Sequence variation in a minibinder directed at a phage protein

The target was a phage protein, taken as the following sequence: MSKFNYKVPGDCIQQDIINNVIPETLWQNVYLYLKKLGYNVYAPGQKRNKCTESYVVIKENGVHALVGNISGYKLFDIIVYSPMDQYSTIEFYVENIKEALKKIEDLRPTGNETPSVIDYDVQAYTTSIEYQQFKSLRR

The starting minibinder had the sequence: SFLLRRLGVTYSAAELHRMSPDEAVEVFREAIRRFGDKEEFFDQVLLGFPPGDQQEEVIRKLADAYDAQ

The two are predicted to dock like this:
């Protein structure tokens, strides 16, 4: 089963995994959801080469406990990267992602976004949209 | 989990989270050699062993190891 080039074109086992996996975490739910919509989606550190097409990185930033330590918010950054020659389309790309993410009820925008800046390591414009998930910290 | 076992990983996600990044990367070394498509490899890793507070370093090291072969 797990052999050289196991996931070669025509391998329906990988498609069955993507279509039938039940995400265990919100991070996985967002990852899988955006991938099913056709977005290029990565974990932090996964995409290392020069940006030649737009993609999204989903980063967890930990839990911010509220007073009393029985609840809090888990923070997420939805980080968009776009090639420098596609700067004119980045706002549309970001707005499409925001609209898509409205379907994920547990993922709520905080209202915080960064301006678009250049990431020289991958030669891309990047902007970050902050989201949160309410967490019960029982015990 | 099922996905980790498909990668040849005998450890649970909880056990992997308690390892150092270097130790966790070595657990996936054989899987890196077997998979011909980096995106499909990472789909299984991330759905079986999701990134947590300390997982960015593991993911970065896995990506480096994959690209080096």
């Amino acid at each position: 089963m797990s052999k050289f080039n196991y996931k070669v074109p025509g391998d329906c086992i990988q498609q069955d995994i993507i279509n039938n996996v039940i995400p265990e975490t919100l991070w996985q739910n967002v990852y899988l959801y955006l991938k099913k919509l056709g977005y290029n989606v990565y974990a932090p550190g996964q995409k290392r080469n020069k940006c030649t097409e737009s993609y999204v990185v989903i980063k967890e930033n930990g839990v911010h406990a509220l007073v009393g330590n029985i609840s809090g918010y888990k923070l997420f950054d939805i980080i968009v990267y776009s090639p420098m020659d596609q700067y004119s389309t980045i706002e549309f790309y970001v707005e499409n992602i925001k609209e898509a993410l409205k379907k994920i009820e547990d993922l709520r925008p905080t209202g915080n976004e960064t301006p678009s800046v250049i990431d020289y390591d991958v030669q891309a414009y990047t902007t970050s949209i902050e989201y949160q998930q309410f967490k019960s910290l029982r015990r | 989990s099922f996905l980790l076992r498909r990668l040849g990983v005998t450890y649970s996600a909880a056990e992997l989270h308690r390892m150092s990044p270097d130790e966790a990367v070595e657990v996936f070394r054989e899987a890196i050699r077997r998979f011909g498509d980096k995106e499909e490899f990472f789909d299984q890793v991330l759905l079986g062993f999701p990134p947590g507070d300390q997982q960015e370093e593991v993911i970065r090291k896995l990506a480096d190891a994959y690209d080096a072969q």

All structures and effects on binding reported here were computed, and none was measured experimentally.

The first mutant combined Phe35→Met and Phe49→Tyr, at binder loop positions that made no lasting contact with the target. It ranked higher than the starting design and became the baseline. Neither new side chain engaged the target steadily. Elsewhere, binder Glu40 came near the like-charged target Asp11, and binder Arg60 lost its backbone hydrogen bond to target Arg48, so the contacts did not explain the gain.

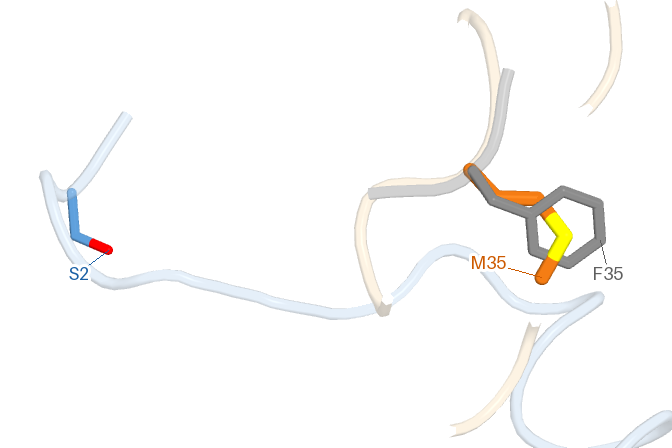
Phe35→Met is shown with target Ser2, with the old side chain in gray, the new one in orange and the target in blue. These views use one predicted model apiece and draw its polar contacts as dashes; a bond that most other predictions lack is treated as absent in the text.

Phe2→Val and Gln44→Ser followed. Binder Phe2, in the first helix, had no stable partner on the target, while Gln44, in the fourth, only grazed target Gln14. The pair was computed to be favorable and was carried into the baseline. Val2 now packed against target Ile17, and Ser44 formed a hydrogen bond with target Gln14. Smaller side chains may have fitted this target helix better, although their contributions could not be separated.

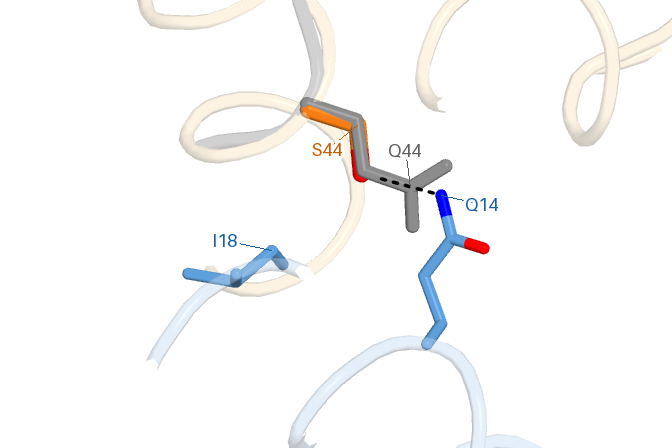
Gln44→Ser is shown beside target Gln14 and Ile18.

In the next mutant, Val2→Phe was paired with Leu46→Asn. Val2 had rested on target Ile17, and Leu46, in the binder's fourth helix, had lain against target Trp27, Tyr31 and Ala43, with a backbone hydrogen bond to Gln28. The mutant ranked far lower and was set aside. The binder adopted a different pose, in which Phe2 met target Val21, Gln28 and Leu32 and Asn46 had no persistent contact. The aromatic ring may have encouraged this rearrangement, which left open how asparagine would behave in the site leucine had occupied.

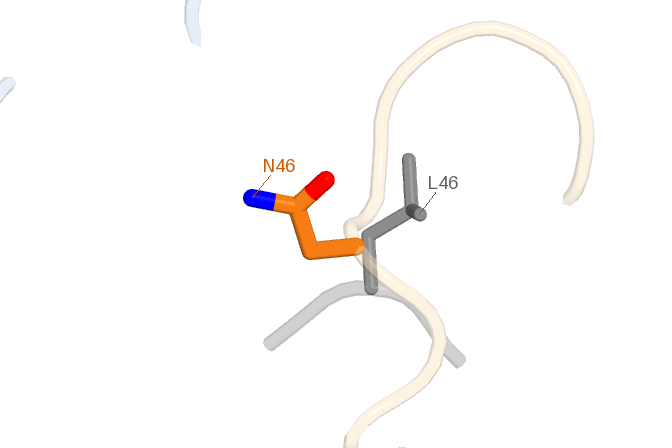
Leu46→Asn is shown with the old binder superimposed on the new pose and no target residue near enough to draw.

Leu3→Glu and Leu7→Ile both altered the binder's first helix, where Leu3 had packed against target Ile17 and Leu7 had brushed target Gln14. Together they were predicted to weaken binding and were not kept. In a shifted pose, Glu3 lay against target Val21 and Ile7 had no regular partner. Binder Val2 also left target Ile17, and binder Arg6 lost its packing and hydrogen bond with target Gln14. A carboxylate was probably a poor match for this nonpolar patch.

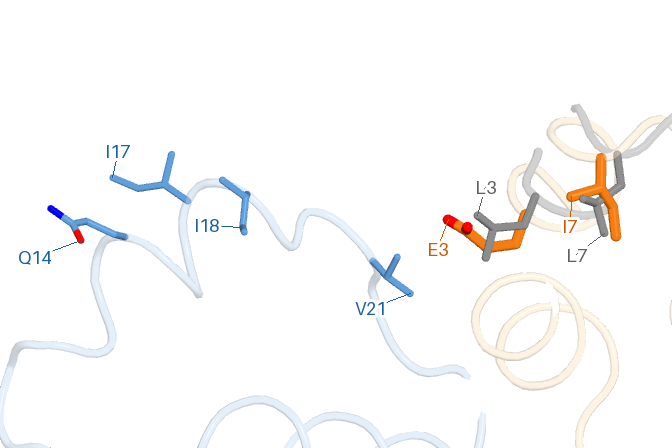
Leu3→Glu and Leu7→Ile are shown with target Gln14, Ile17, Ile18 and Val21.

Another mutant carried Leu3→Val, Arg6→Gln and Ile59→Ala. Leu3 had touched target Ile17; Arg6 had run along target Ile13, Gln14 and Ile17, hydrogen bonding to Gln14; and Ile59, in the binder's fifth helix, had met target Gln46. The combination was computed to be highly unfavorable, and the baseline stood. The binder could not be placed reliably, so its new contacts were unknown. Shortening side chains in both helices may have removed too much packing at once.

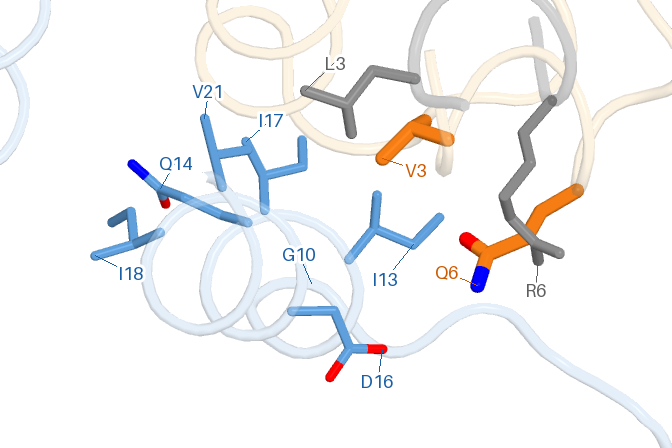
Arg6→Gln and Leu3→Val are shown with target residues including Ile13, Gln14, Ile17 and Val21.

Leu3→Gln was then tried with Phe42→Met, replacing the leucine on target Ile17 and a fourth-helix ring on target Gln46. This mutant ranked well below the baseline and was dropped. Met42 still reached target Gln46, but the pose shifted and Gln3 lay on target Val21. Binder Asp43 gained a hydrogen bond to target Gln14, while binder Val2 and Arg6 parted from target Ile17 and Gln14, respectively. The resemblance to the Glu3 mutant suggested that even an uncharged polar residue could unsettle the first helix.

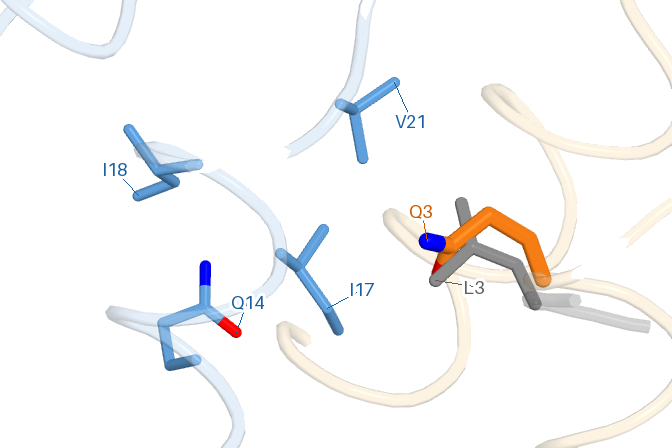
Leu3→Gln is shown with target Gln14, Ile17, Ile18 and Val21.

Met35→Phe and Gly36→Pro changed neighboring residues of a binder loop. Met35 had made no sustained contact, and Gly36 had only skimmed target Lys7. Binding was predicted to weaken greatly, and neither mutation was retained. No dependable pose emerged. Because Phe35 had been compatible with a defined pose in the starting design, proline was the likelier cause, as its ring forbids many backbone conformations open to glycine.

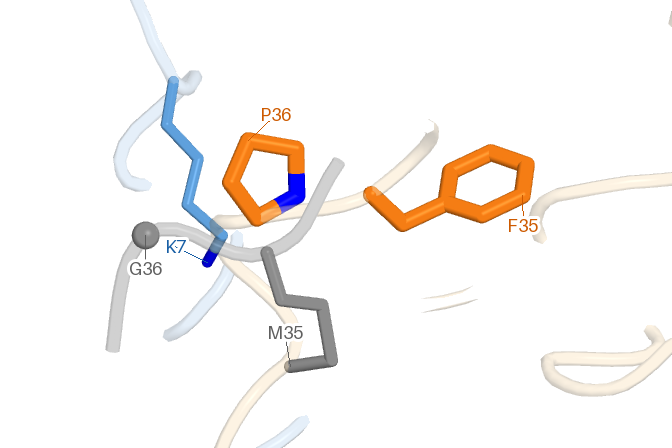
Gly36→Pro and Met35→Phe are shown near target Lys7, with the mutant superimposed on the baseline pose.

Leu3→Arg, Glu39→Asp and Phe42→Tyr were introduced together. Leu3 and Phe42 had packed against target Ile17 and Gln46, respectively, and Glu39, in the fourth helix, had lightly touched target Lys35. The mutant ranked much lower, leaving the baseline unchanged. Tyr42 preserved the contact with target Gln46, but Arg3 scarcely reached target Val21 and the shorter Asp39 had no steady partner. Binder Val2 and Arg6 again lost their hold on target Ile17 and Gln14, consistent with Leu3 helping to seat the first helix.

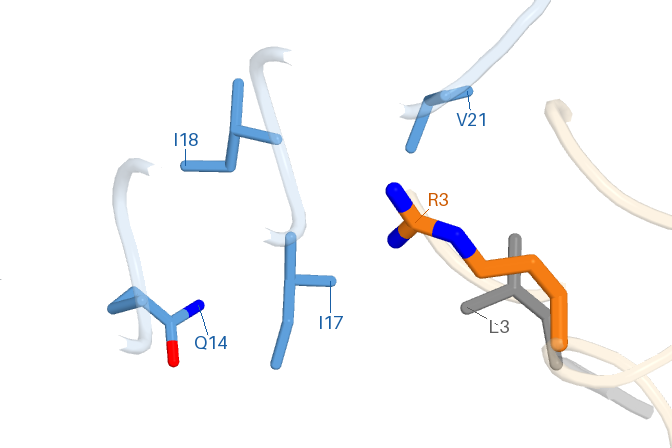
Leu3→Arg is shown with target Gln14, Ile17, Ile18 and Val21.

The next combination was Ser44→Gln, Leu46→Asn and Tyr66→Trp. Ser44 had hydrogen bonded to target Gln14, Leu46 had occupied the site formed by target Trp27, Tyr31 and Ala43, and Tyr66, in the fifth helix, had no lasting target contact. The mutant ranked far higher and became the baseline. In a shifted pose, Asn46 kept the packing on target Trp27 and Tyr31 and the backbone hydrogen bond to Gln28, and added hydrogen bonds to target Tyr31 and Gln46. Neither Gln44 nor Trp66 engaged the target steadily.

Elsewhere, binder Pro51 gained contact with target Glu60, binder Gln55 met target Trp27, and binder Glu56 formed a salt bridge with target Lys59, while binder Val2 and Arg6 ceased to pack on target Ile17 and Gln14. The Asn46 amide plausibly helped by satisfying polar groups that leucine could not. It was not tested alone, however, and its poor showing alongside Phe2 indicated that its surroundings mattered.

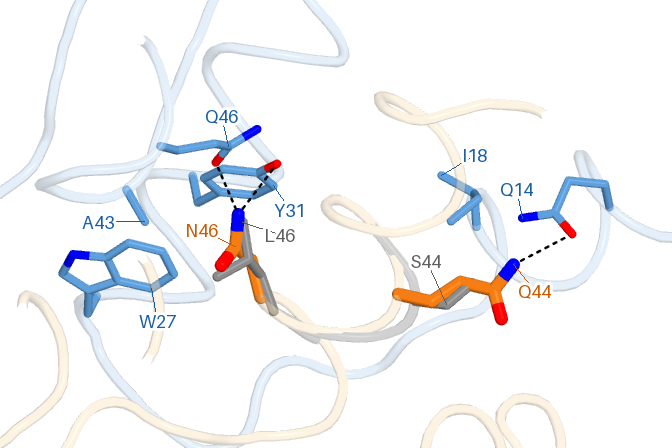
Leu46→Asn and Ser44→Gln are shown with target Gln14, Ile18, Trp27, Tyr31, Ala43 and Gln46.

Leu3→Phe and Glu56→Asp were made on this background. Leu3 had contacted target Ile17 and Val21, while Glu56, in the fifth helix, had packed on target Pro44 and paired with Lys59. The mutations were computed to be strongly unfavorable and were discarded. Asp56 kept the same partners, but Phe3 retained only target Val21. The pose shifted, and despite new contacts, including a salt bridge from binder Arg6 to target Asp16, binder Asn46 lost its backbone hydrogen bond to target Gln28. Binder Pro51 and Gln55 also left target Glu60 and Trp27. Either the bulkier ring or the shorter acid could have displaced the binder.

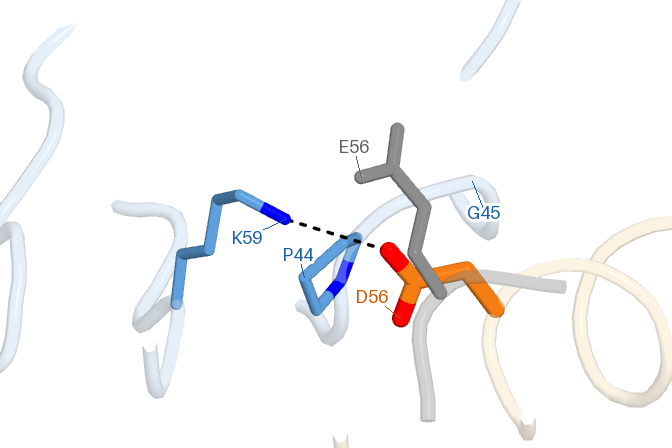
Glu56→Asp is shown with target Pro44, Gly45 and Lys59.

Gln55→Trp and Ile59→Ser both lay in the binder's fifth helix, where Gln55 had touched target Trp27 and Ile59 had covered target Ala43 and Gln46. A large weakening of binding was predicted, so the baseline was kept. Trp55 packed against target Trp27 and Ala43, and Ser59 hydrogen bonded to target Gln46 and the backbone of Pro44. These apparently reasonable contacts did not account for the result, although the new bonds may have failed to repay the loss of isoleucine's nonpolar bulk.

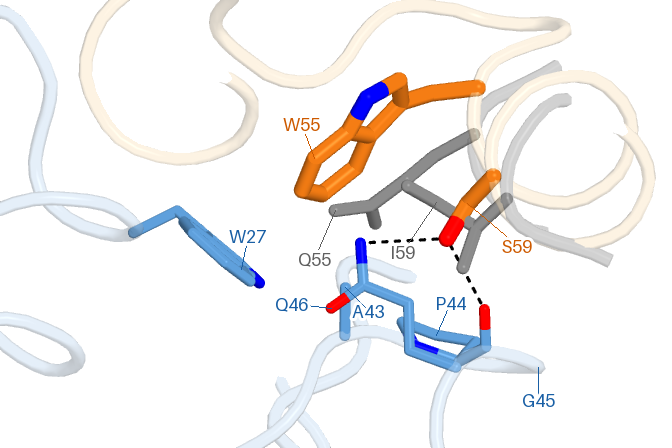
Ile59→Ser and Gln55→Trp are shown with target Trp27, Ala43, Pro44, Gly45 and Gln46.

Glu39→Phe and Gln55→Arg replaced an acid that had formed a salt bridge with target Lys35 and the glutamine on target Trp27. The mutant ranked far below the baseline and was not taken forward. Its pose was too uncertain for contacts to be assigned. Both mutations made the binder more positive, which may have suited it poorly to a target surface bearing Lys35, Arg48 and Lys59.

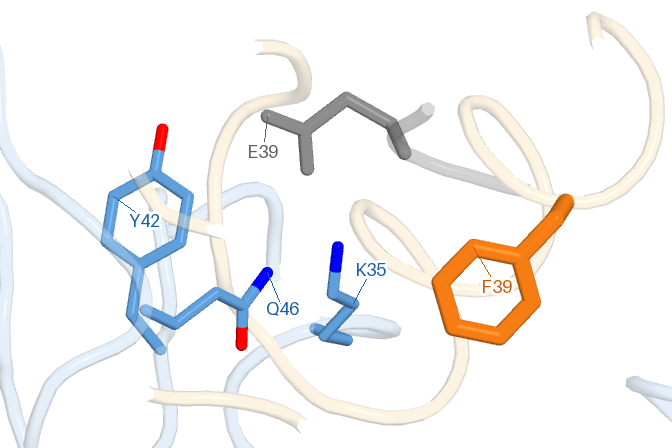
Glu39→Phe is shown with target Lys35, Tyr42 and Gln46, with the mutant superimposed on the baseline pose.

Phe42→Ala was next combined with Arg60→Asp. Phe42 had lain against target Gln46, and Arg60, in the fifth helix, had made a backbone hydrogen bond to target Arg48 despite their like charges. The pair was computed to be very unfavorable and was rejected. Asp60 kept that bond and added a salt bridge, but Ala42 only grazed target Tyr31 and Gln46. Although binder Glu39 gained a hydrogen bond to target Tyr42, binder Pro50, Gln55 and Ile59 lost their packing on target Gln28, Trp27 and Ala43, respectively. The lost packing probably outweighed the better charge pairing.

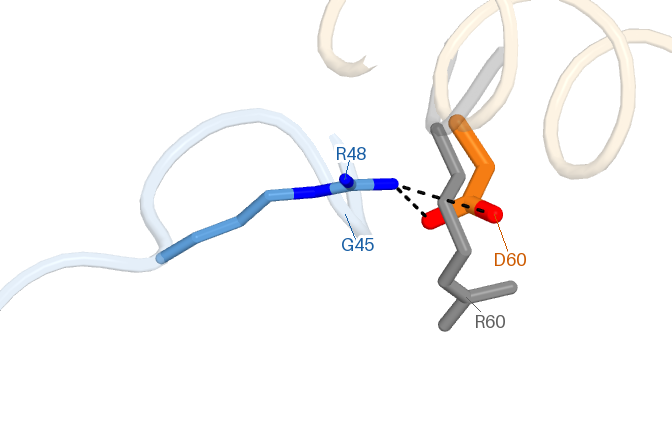
Arg60→Asp is shown beside target Gly45 and Arg48.

A further mutant comprised Asn46→Leu, Gln55→His and Ile59→Thr. Asn46 had hydrogen bonded to target Tyr31 and Gln46, Gln55 had rested on target Trp27, and Ile59 on target Ala43 and Gln46. It ranked much lower and did not replace the baseline. Leu46 packed against target Trp27, Tyr31 and Ala43 but lacked those hydrogen bonds. His55 made only glancing contacts, Thr59 kept target Gln46 alone, and binder Pro51 left target Glu60. This supported a role for the Asn46 amide, though looser packing by the fifth helix could also have been responsible.

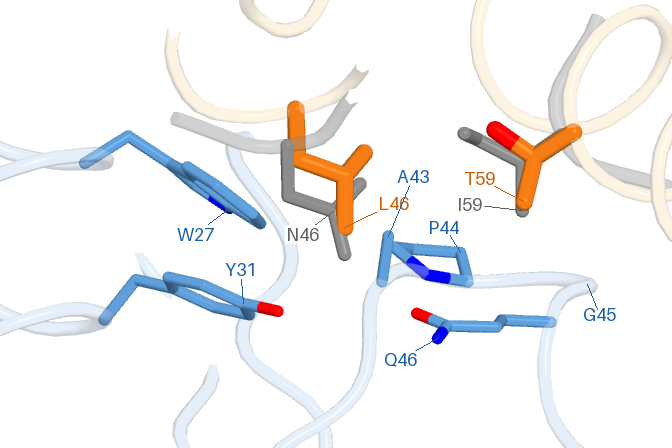
Asn46→Leu and Ile59→Thr are shown with target Trp27, Tyr31, Ala43, Pro44, Gly45 and Gln46.

Pro50→Leu and Asp64→Glu changed a binder loop residue that had sat on target Thr25 and Gln28 and a fifth-helix acid paired with target Arg48. They were predicted to weaken binding severely and were not adopted. With no reliable pose, contacts could offer no explanation. Proline's rigidity may have shaped the loop, or the longer acid may have been less well placed for the salt bridge.

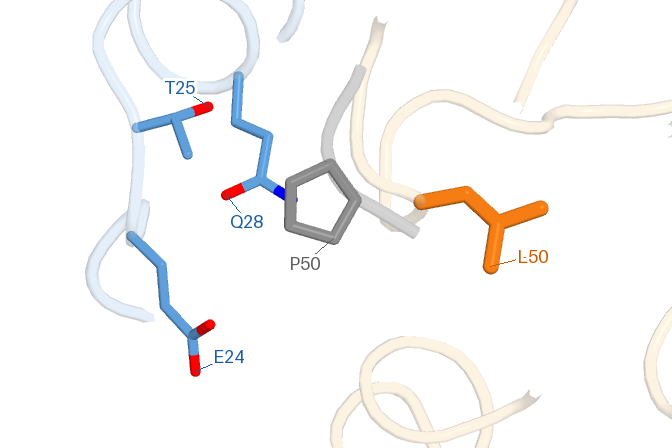
Pro50→Leu is shown with target Glu24, Thr25 and Gln28.

Glu40→Ser, Asp43→Val and Glu56→Val each replaced a binder acid. Glu40 had brushed target Gln14, Asp43 had hydrogen bonded to target Tyr31 and formed a salt bridge with Lys35, and Glu56 had engaged target Pro44 and Lys59. The mutant ranked far lower, and the baseline remained. Its placement on the target was again uncertain. Removing the partners of both target lysines was a plausible cause, though no single mutation could be blamed.

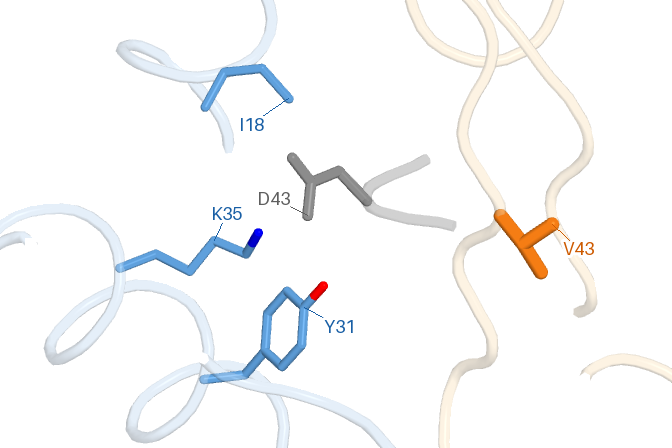
Asp43→Val is shown with target Ile18, Tyr31 and Lys35, with the mutant superimposed on the baseline pose.

The best design overall was therefore the baseline established by Ser44→Gln, Leu46→Asn and Tyr66→Trp. It ranked far higher than the start and had a confidently predicted interface. With Gln44 restored, its net mutations were Phe2→Val, Phe35→Met, Leu46→Asn, Phe49→Tyr and Tyr66→Trp.

Its sequence was: SVLLRRLGVTYSAAELHRMSPDEAVEVFREAIRRMGDKEEFFDQVNLGYPPGDQQEEVIRKLADAWDAQ

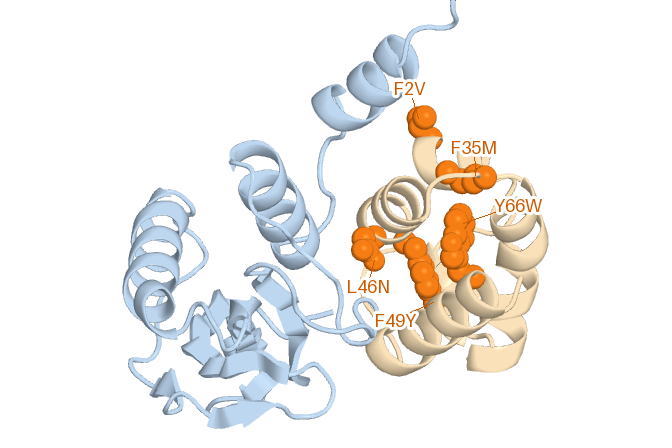
The final complex is shown with the target in pale blue, the binder in pale orange and the side chains that differ from the start as orange spheres.

Taken together, the predictions favored an interface carried by the binder's fourth and fifth helices and the loop between them, although every mutant combined mutations and individual preferences remained inferences. At the center, they favored a small amide at binder position 46, packing on target Trp27 and Tyr31 and hydrogen bonding to Tyr31 and Gln46, provided the pose brought it there. Nonpolar binder residues surrounded it: Leu3 on target Ile17 and Val21, Phe42 on target Gln46, Ile59 on target Ala43 and Gln46, and the unvaried Leu47 on target Val21, Tyr31 and Leu32. Binder Pro50, Pro51 and Gln55 covered the region around target Trp27 and Gln28. Binder acids matched the basic residues, with Glu39 and Asp43 facing target Lys35, Glu56 facing target Lys59 and Asp64 facing target Arg48.

The predictions disfavored mutants that replaced binder Leu3 or Gln55, shrank Phe42 or Ile59, removed or resized the paired acids, introduced proline at position 36 or removed it from position 50. An added hydrogen bond or salt bridge did not rescue mutants that also gave up the nonpolar bulk of binder Phe42 or Ile59.